The target was a HicB-like antitoxin domain protein from Rhodospirillales, and the sequence used here may be just one domain of it. Its binding site spanned a helical stretch, neighboring strands and a few loops, mixing acidic side chains with glycines and hydrophobic residues.

Target sequence: MNYTYAVVIETDDLGGFSAFFPDLPGCVGAGDSVEACFQDALDALALHLAGMIEDGDSLPAPTPLSDVEVDPDIQVAAILLASVPVTGRTMRVNITMDATLVAAIDGVTSNRSAWLADAALRALRSNR

The starting binder was an antibody Fv: VH: EVQLQQSGPELVKPGASVKISCKASGYTFTSHYMNWVKQSHGKNLEWIGLINPYSGNARYNQKFKGKATLTVDKSSRTAYMELLSLTSEDSAVYYCARNTVRYNALDVWGAGTTVTVSS VL: DIQMTQTTSSLSASLGDRVTISCRASQDIRKNLHWYQQKPDGTVNLLIFYTDKLHSGVPSRFSGSGSGTDYSLTISNLEQEDIATYFCQQARSHPFTFGGGTKLEIK

Co-folded model of the target and the binder:
């Protein structure tokens, strides 16, 4: 499932960037550029949401981008929407696939299910 | 039980490189960032960087760019740090430490690997 | 980089005492502060995360507080096993940075 939250990217006095999520205390990112900081924030968001789901915590309702208010002392570089796929607990899934493709997968892994799950997550992260 | 087992002590000459390991057990290796921390003379702790074991992407403290290289091997559940062009200033204890999934705390630490650079 | 300062480098106290260790950040870290205990043998344990959250298995005599730039670790009813060096660490932004440590000895 994809989850979307606003992220605030701020400048620091040392020429770097930090990211925080107004709706998700403790979810932070950093980088040497806005783009690097945003990518770090996406990784942090995915892990933070997965941890909340695993802990049984309710996910907060996202604040719409237009409603995000930032402390005037913060030097804002950008306010962006961060959207990530989050996988929860494993569940058993039955699928049908081309037998030649299954054989090719088995040729590169000893764990078909783990390989397929990893491939699916990578495809979701490529932002189509 | 969650454990991080680090490789043994290293005695190396200046100008050489060293690669130390951190083998994880008792948890899903790809679900937690792995951090590396340097401790000089039993006192100062410095964060070297972290690696996402799922993607293999690493982030470094600027101070250690060009000095340290972080990698993982998912199949053996092992994280590695390579230190290049060693000098006496690199003599320290190096820890691996697991990131919590929330709040970015370091909840499990290895026992440390002592690196001694001698002339 | 965010600098973390622990002005007290060593403390000496008696069994049963209550001690407070201070940590100051060079800028607002929005409670993204963790406390670690390093035993004399080098073993490092997480004690407190996100200012005041007690890590699993840590005795309740450890507590944390603070906000903005000023944070504290309080140890009540000191025990012999509390002989250690205590470090604060900010996790607000990369690079993560540590305080210089406060060594606690029991006299």
């Amino acid at each position: 499932m994809n989850y979307t939250y606003a992220v605030v990217i701020e400048t620091d006095d040392l020429g770097g960037f930090s990211a925080f999520f107004p709706d998700l205390p403790g979810c932070v990112g950093a980088g040497d550029s806005v783009e690097a900081c945003f990518q770090d924030a996406l990784d942090a968001l995915a892990l933070h949401l997965a941890g909340m789901i695993e802990d049984g915590d309710s996910l907060p309702a996202p604040t719409p981008l237009s409603d995000v208010e930032v402390d005037p002392d913060i030097q804002v570089a950008a306010i962006l929407l961060a959207s990530v796929p989050v996988t929860g607990r494993t569940m058993r899934v039955n699928i049908t696939m081309d037998a030649t493709l299954v054989a090719a997968i088995d040729g590169v892994t000893s764990n078909r299910s783990a390989w397929l799950a990893d491939a699916a997550l990578r495809a979701l992260r490529s932002n189509r | 039980e969650v454990q991080l087992q680090q490789s043994g002590p290293e005695l190396v000459k200046p100008g050489a490189s060293v690669k130390i390991s951190c083998k994880a057990s008792g948890y899903t290796f790809t679900s937690h960032y792995m951090n590396w921390v340097k401790q000089s003379h039993g006192k100062n702790l410095e964060w070297i960087g972290l690696i996402n074991p799922y993607s293999g992407n690493a982030r470094y403290n600027q101070k250690f760019k060009g000095k340290a290289t972080l990698t993982v091997d998912k199949s053996s559940r092992t994280a590695y740090m390579e230190l290049l062009s060693l000098t006496s200033e690199d003599s320290a204890v190096y820890y691996c430490a697991r990131n919590t999934v929330r709040y970015n705390a370091l909840d499990v630490w290895g026992a440390g690997t002592t690196v001694t650079v001698s002339s | 980089d965010i600098q973390m300062t622990q002005t007290t480098s060593s403390l000496s106290a008696s069994l049963g005492d209550r001690v407070t260790i201070s940590c100051r950040a060079s800028q607002d870290i929005r409670k993204n502060l963790h406390w670690y205990q390093q035993k004399p043998d080098g073993t490092v344990n997480l004690l407190i995360f996100y200012t005041d959250k007690l890590h699993s298995g840590v005795p309740s005599r450890f507590s944390g507080s603070g906000s903005g730039t000023d944070y504290s670790l309080t140890i009540s009813n000191l025990e012999q096993e509390d002989i250690a060096t205590y470090f604060c660490q900010q996790a607000r932004s990369h690079p993560f940075t540590f305080g210089g440590g406060t060594k606690l000895e029991i006299k």

Antibody residues are marked HC or LC for heavy or light chain and numbered sequentially along each chain. Residues without a chain label belong to the target. Every structure and binding outcome here was computed, and none was measured. Each trial edited the baseline, the best design up to that point, and was compared with it.

The first trial made LC R92I in CDR-L3, where the arginine formed a salt bridge with Glu10 and lay against Phe20. The variant was predicted to bind more weakly. It had no reliable pose, so its contacts were unknown, but isoleucine cannot pair with an acid, and losing that pairing was a plausible cost.

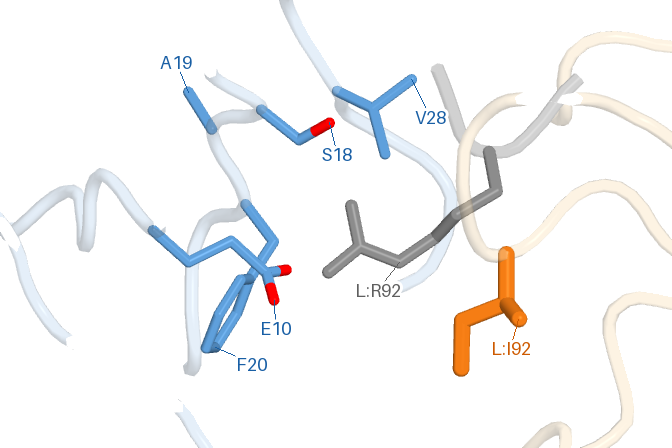
LC R92I near Glu10, Ser18 and Phe20, with the old side chain gray, the new one orange and target residues blue. In every panel, a dashed line is a polar contact in that particular model; the text goes by what most predictions agree on, which may be fewer bonds.

Next came LC R30P in CDR-L1, replacing an arginine that rested on Ile74. Predicted binding was weaker, and again the antibody could not be placed with confidence. Proline removes both reach and positive charge near an acidic target loop, and it restricts the backbone. Any of these could have mattered.

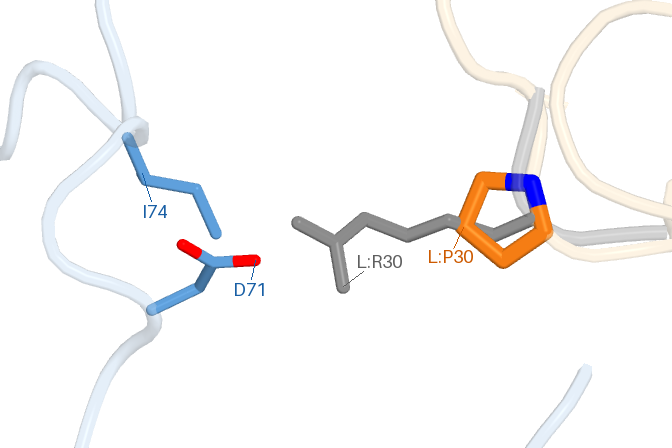
LC R30P laid onto the earlier pose, beside Asp71 and Ile74.

The third trial combined HC N104S in CDR-H3 with LC S93F in CDR-L3. The asparagine had only grazed Gly26 and Val28, and the serine had done little more at Ser18 and Ala30. Together, the edits were predicted to bind more tightly, and both entered the baseline. HC Ser104 sat against Gly26 and hydrogen-bonded to its backbone, while LC Phe93 spread over Glu10, Ser18 and Phe20. HC Arg102 lost its packing on His48. A small hydroxyl suits an exposed backbone and a ring can cover a strand surface, but the credit could not be divided between them.

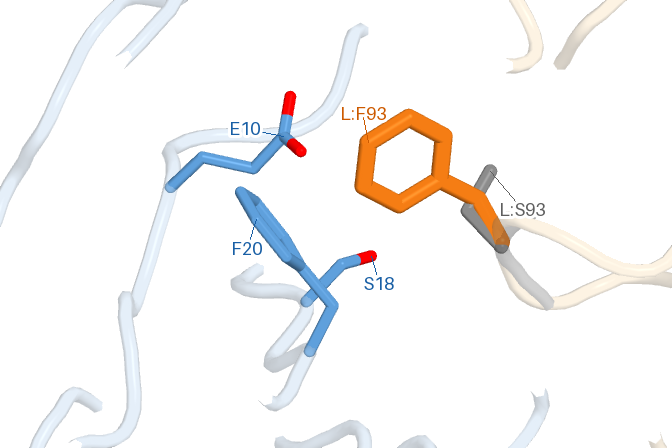
LC S93F with Glu10, Ser18 and Phe20, the old binder laid onto the new pose.

The fourth trial tested HC V101R in CDR-H3. The valine nestled against Gly51 and Met52, and its backbone hydrogen-bonded to His48. Predicted binding stayed about the same, so valine was kept. The arginine reached Leu47 and Gly51 and made a salt bridge with Glu54. However, HC Thr28 and HC Ser31 lost their hydrogen bonds to that same glutamate, and HC Asn52 lost its bond to Asp43. The new contacts seemed to be a trade for existing ones.

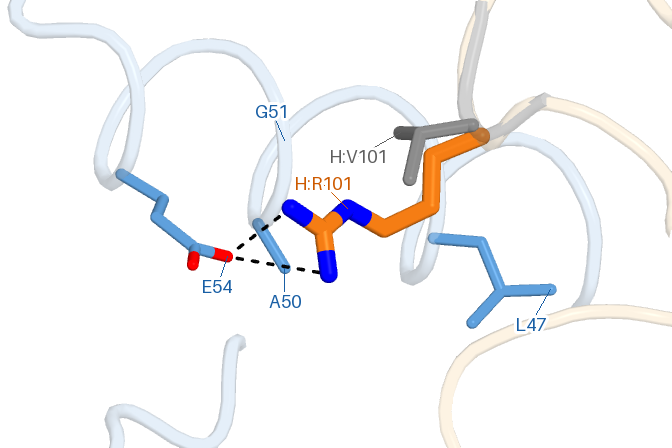
HC V101R with Leu47, Gly51 and Glu54, the old binder laid onto the new pose.

LC H94Y then changed a CDR-L3 histidine that leaned on Val28. This design was predicted to bind more tightly and became the baseline. Tyrosine extended along Val28, Gly29 and Ala30, and HC Arg59 exchanged its packing on Asp40 for contact with Ala30, including a hydrogen bond to the target backbone. The small residues on this strand probably left a flat surface that the larger ring could cover better.

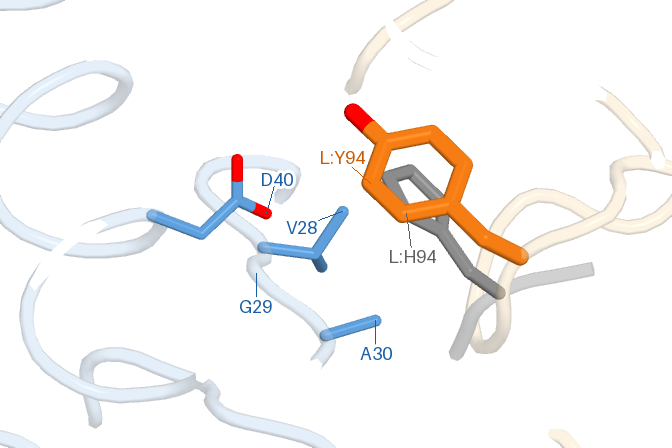
LC H94Y with Val28, Gly29, Ala30 and Asp40.

The sixth trial made HC S104F, at the serine bonded to the Gly26 backbone. The prediction was for much weaker binding. Phenylalanine settled against Ala44 and the pose shifted, breaking the hydrogen bonds from HC Thr28 to Glu54 and from HC Asn52 to Asp43. The ring could not replace the hydroxyl's bond and was probably too large for the space.

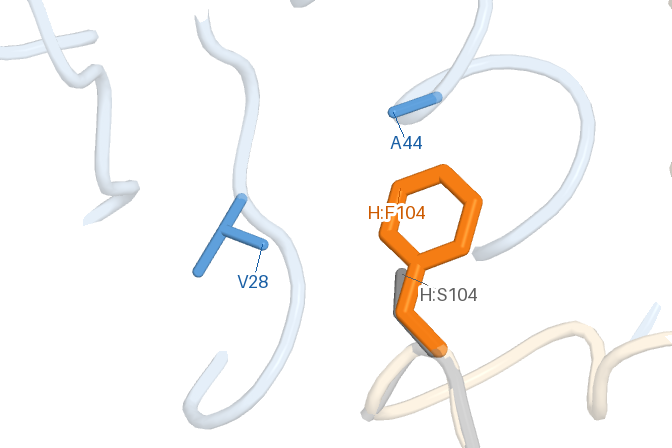
HC S104F with Val28 and Ala44, the old binder laid onto the new pose.

HC V101R was tried again, now with LC Tyr94 present. The valine still contacted Gly51 and Met52 and bonded to His48 through its backbone. This time the variant was predicted to bind far more weakly, and no dependable pose emerged. The contacts did not explain the difference from the fourth trial. Arginine was evidently tolerated in one background and not in the other, a caution against assuming that an edit's effect will transfer.

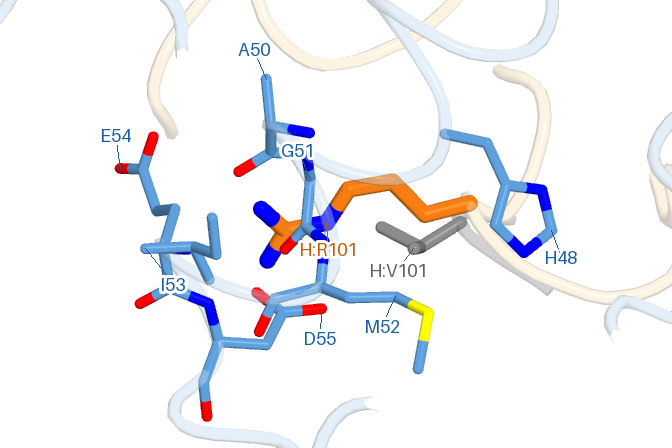
HC V101R laid onto the earlier pose, near His48, Gly51, Met52 and Glu54.

The eighth trial paired HC V101W with HC Y103L, both in CDR-H3. The valine held the same helix contacts, while the tyrosine rested on Pro25 and shared a backbone hydrogen bond with it. Predicted binding became much weaker, with no trustworthy pose to inspect. Tryptophan may have crowded the helix, or leucine may have fitted the proline poorly, but the pair could not show which.

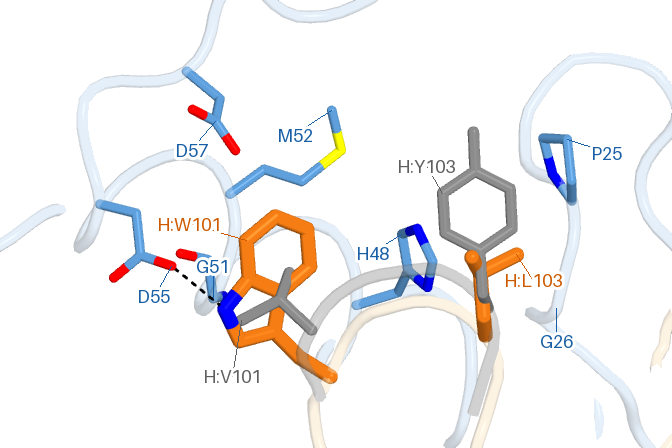
HC V101W and HC Y103L near Pro25, Gly26, His48, Gly51 and Met52.

HC Y103A changed only the tyrosine that lay on Pro25. It was predicted to bind far more weakly. Alanine merely brushed Pro25, Gly26 and His48, and the backbone bond was gone. Packing also rearranged elsewhere, with HC Asn52 leaving Leu47 and HC Arg59 moving from Ala30 to Asp40. Aromatic rings stack well on proline, so the tyrosine likely helped seat the loop.

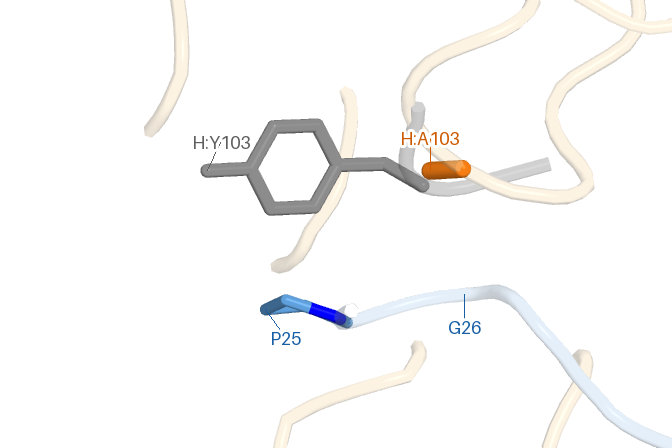
HC Y103A beside Pro25 and Gly26.

The tenth trial made HC T28W in CDR-H1, where threonine both touched Glu54 and hydrogen-bonded to it. Much weaker binding was predicted. Tryptophan still lay against Glu54 but made no hydrogen bond, suggesting that bulk was a poor substitute for a well-placed hydroxyl.

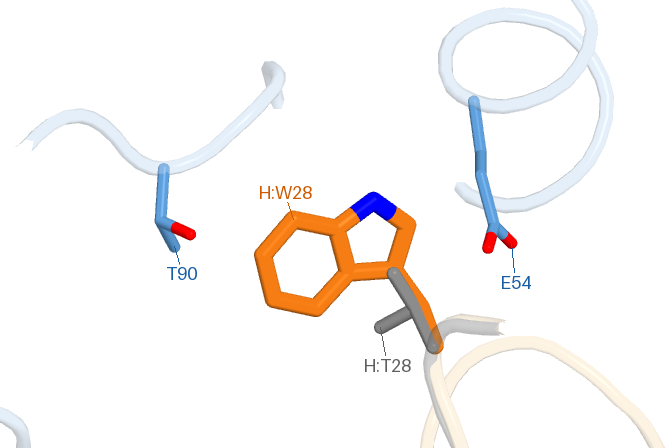
HC T28W with Glu54 and Thr90, the old binder laid onto the new pose.

Also in CDR-H1, HC Y33L replaced a tyrosine that sat against Leu47. The variant was predicted to bind much more weakly. Leucine kept the Leu47 contact, yet HC Asn52, HC Ser55 and HC Asn57 all lost their hydrogen bonds to Asp43. The tyrosine may have been holding CDR-H2 in position against the helix, a role its own contact did not reveal.

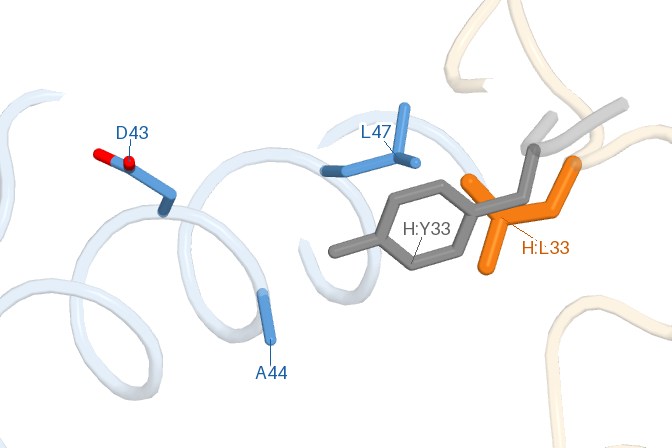
HC Y33L with Asp43, Ala44 and Leu47.

The twelfth trial combined HC T28W with LC N32E in CDR-L1. The threonine was still bonded to Glu54, while the asparagine had no consistent target contact. The pair was predicted to bind more weakly, though the drop was smaller than with HC T28W alone. Tryptophan again lacked the hydrogen bond but now reached Arg89 and Met91 as well as Glu54. The new glutamate only skimmed Gly26 and Val28, and LC Arg92 gained contact with Phe20. LC N32E may have softened the loss indirectly, but it was never tested alone.

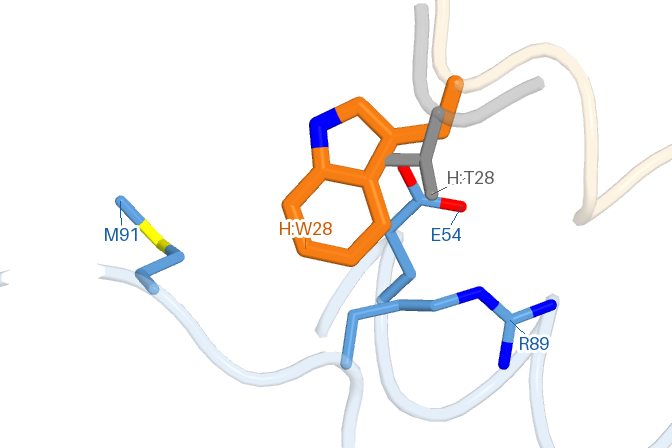
HC T28W with Glu54, Arg89 and Met91.

HC S104D returned to the serine that bonded to the Gly26 backbone. Predicted binding was far weaker. Aspartate made only glancing contact with Gly26 and Val28, and HC Asn52 lost its bond to Asp43. Like phenylalanine, a charged aspartate has no side-chain hydrogen to donate, which supported the idea that this spot favored a small, neutral donor.

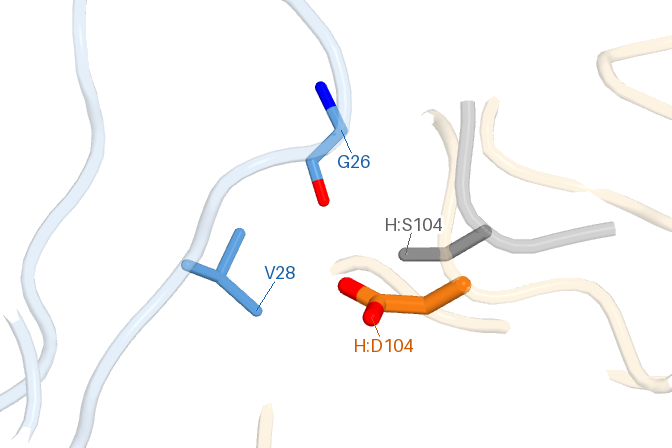
HC S104D beside Gly26 and Val28.

HC T100D changed a CDR-H3 threonine that had no lasting contact with the target. The variant was predicted to bind more tightly and was kept. The aspartate made no steady target contact either. Instead, HC Arg102 gained a backbone-to-backbone hydrogen bond with Gly26, while HC Tyr103 lost its backbone bond to Pro25 and LC Arg30 lost a salt bridge with Asp71. A subtle reshaping of CDR-H3 was possible, but these exchanges did not clearly explain the gain.

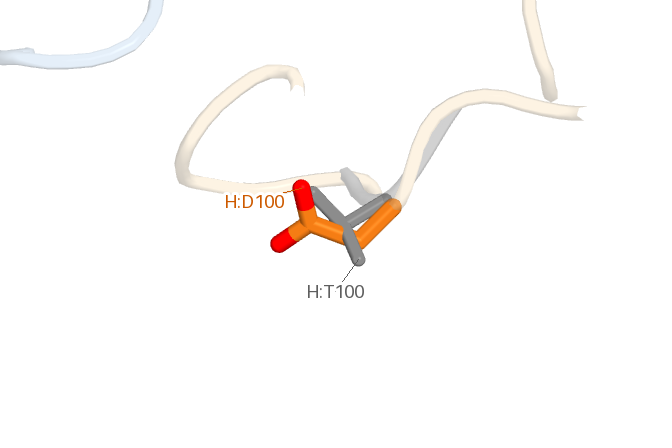
HC T100D, with no target residue close enough to be drawn.

That design was the best overall, carrying HC T100D, HC N104S, LC S93F and LC H94Y. It had a confidently modelled interface and was predicted to bind far more tightly than the starting antibody.

Final sequence: VH: EVQLQQSGPELVKPGASVKISCKASGYTFTSHYMNWVKQSHGKNLEWIGLINPYSGNARYNQKFKGKATLTVDKSSRTAYMELLSLTSEDSAVYYCARNDVRYSALDVWGAGTTVTVSS VL: DIQMTQTTSSLSASLGDRVTISCRASQDIRKNLHWYQQKPDGTVNLLIFYTDKLHSGVPSRFSGSGSGTDYSLTISNLEQEDIATYFCQQARFYPFTFGGGTKLEIK

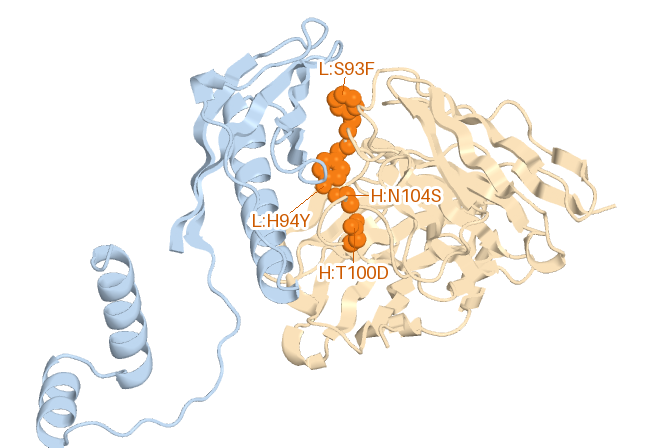
The final complex, with the target pale blue, the binder pale orange and the side chains that differ from the start as orange spheres.

Along the target's strands, the predictions favored aromatic cover: tyrosine at LC 94 over Val28 through Ala30 and, though never tested alone, phenylalanine at LC 93 over Glu10 and Ser18. At the Pro25 and Gly26 loop, they favored a ring at HC 103, a small hydrogen-bond donor at HC 104 and aspartate nearby at HC 100. Against the helix, they favored a compact valine at HC 101, tyrosine at HC 33 and a hydroxyl at HC 28 for Glu54. The modelled interface also featured HC Asn52, HC Ser55 and HC Asn57 around Asp43, and salt bridges from LC Arg92 to Glu10, HC Arg59 to Asp40 and HC Arg102 to Asp57.

The predictions argued against extra bulk at HC 28, HC 101 or HC 104, an acid at HC 104, and removing the rings at HC 33 or HC 103. They also disfavored swapping the arginines at LC 92 and LC 30 for isoleucine and proline, respectively. Above all, they favored adding contact while leaving the hydrogen bonds to Asp43 and Glu54 intact.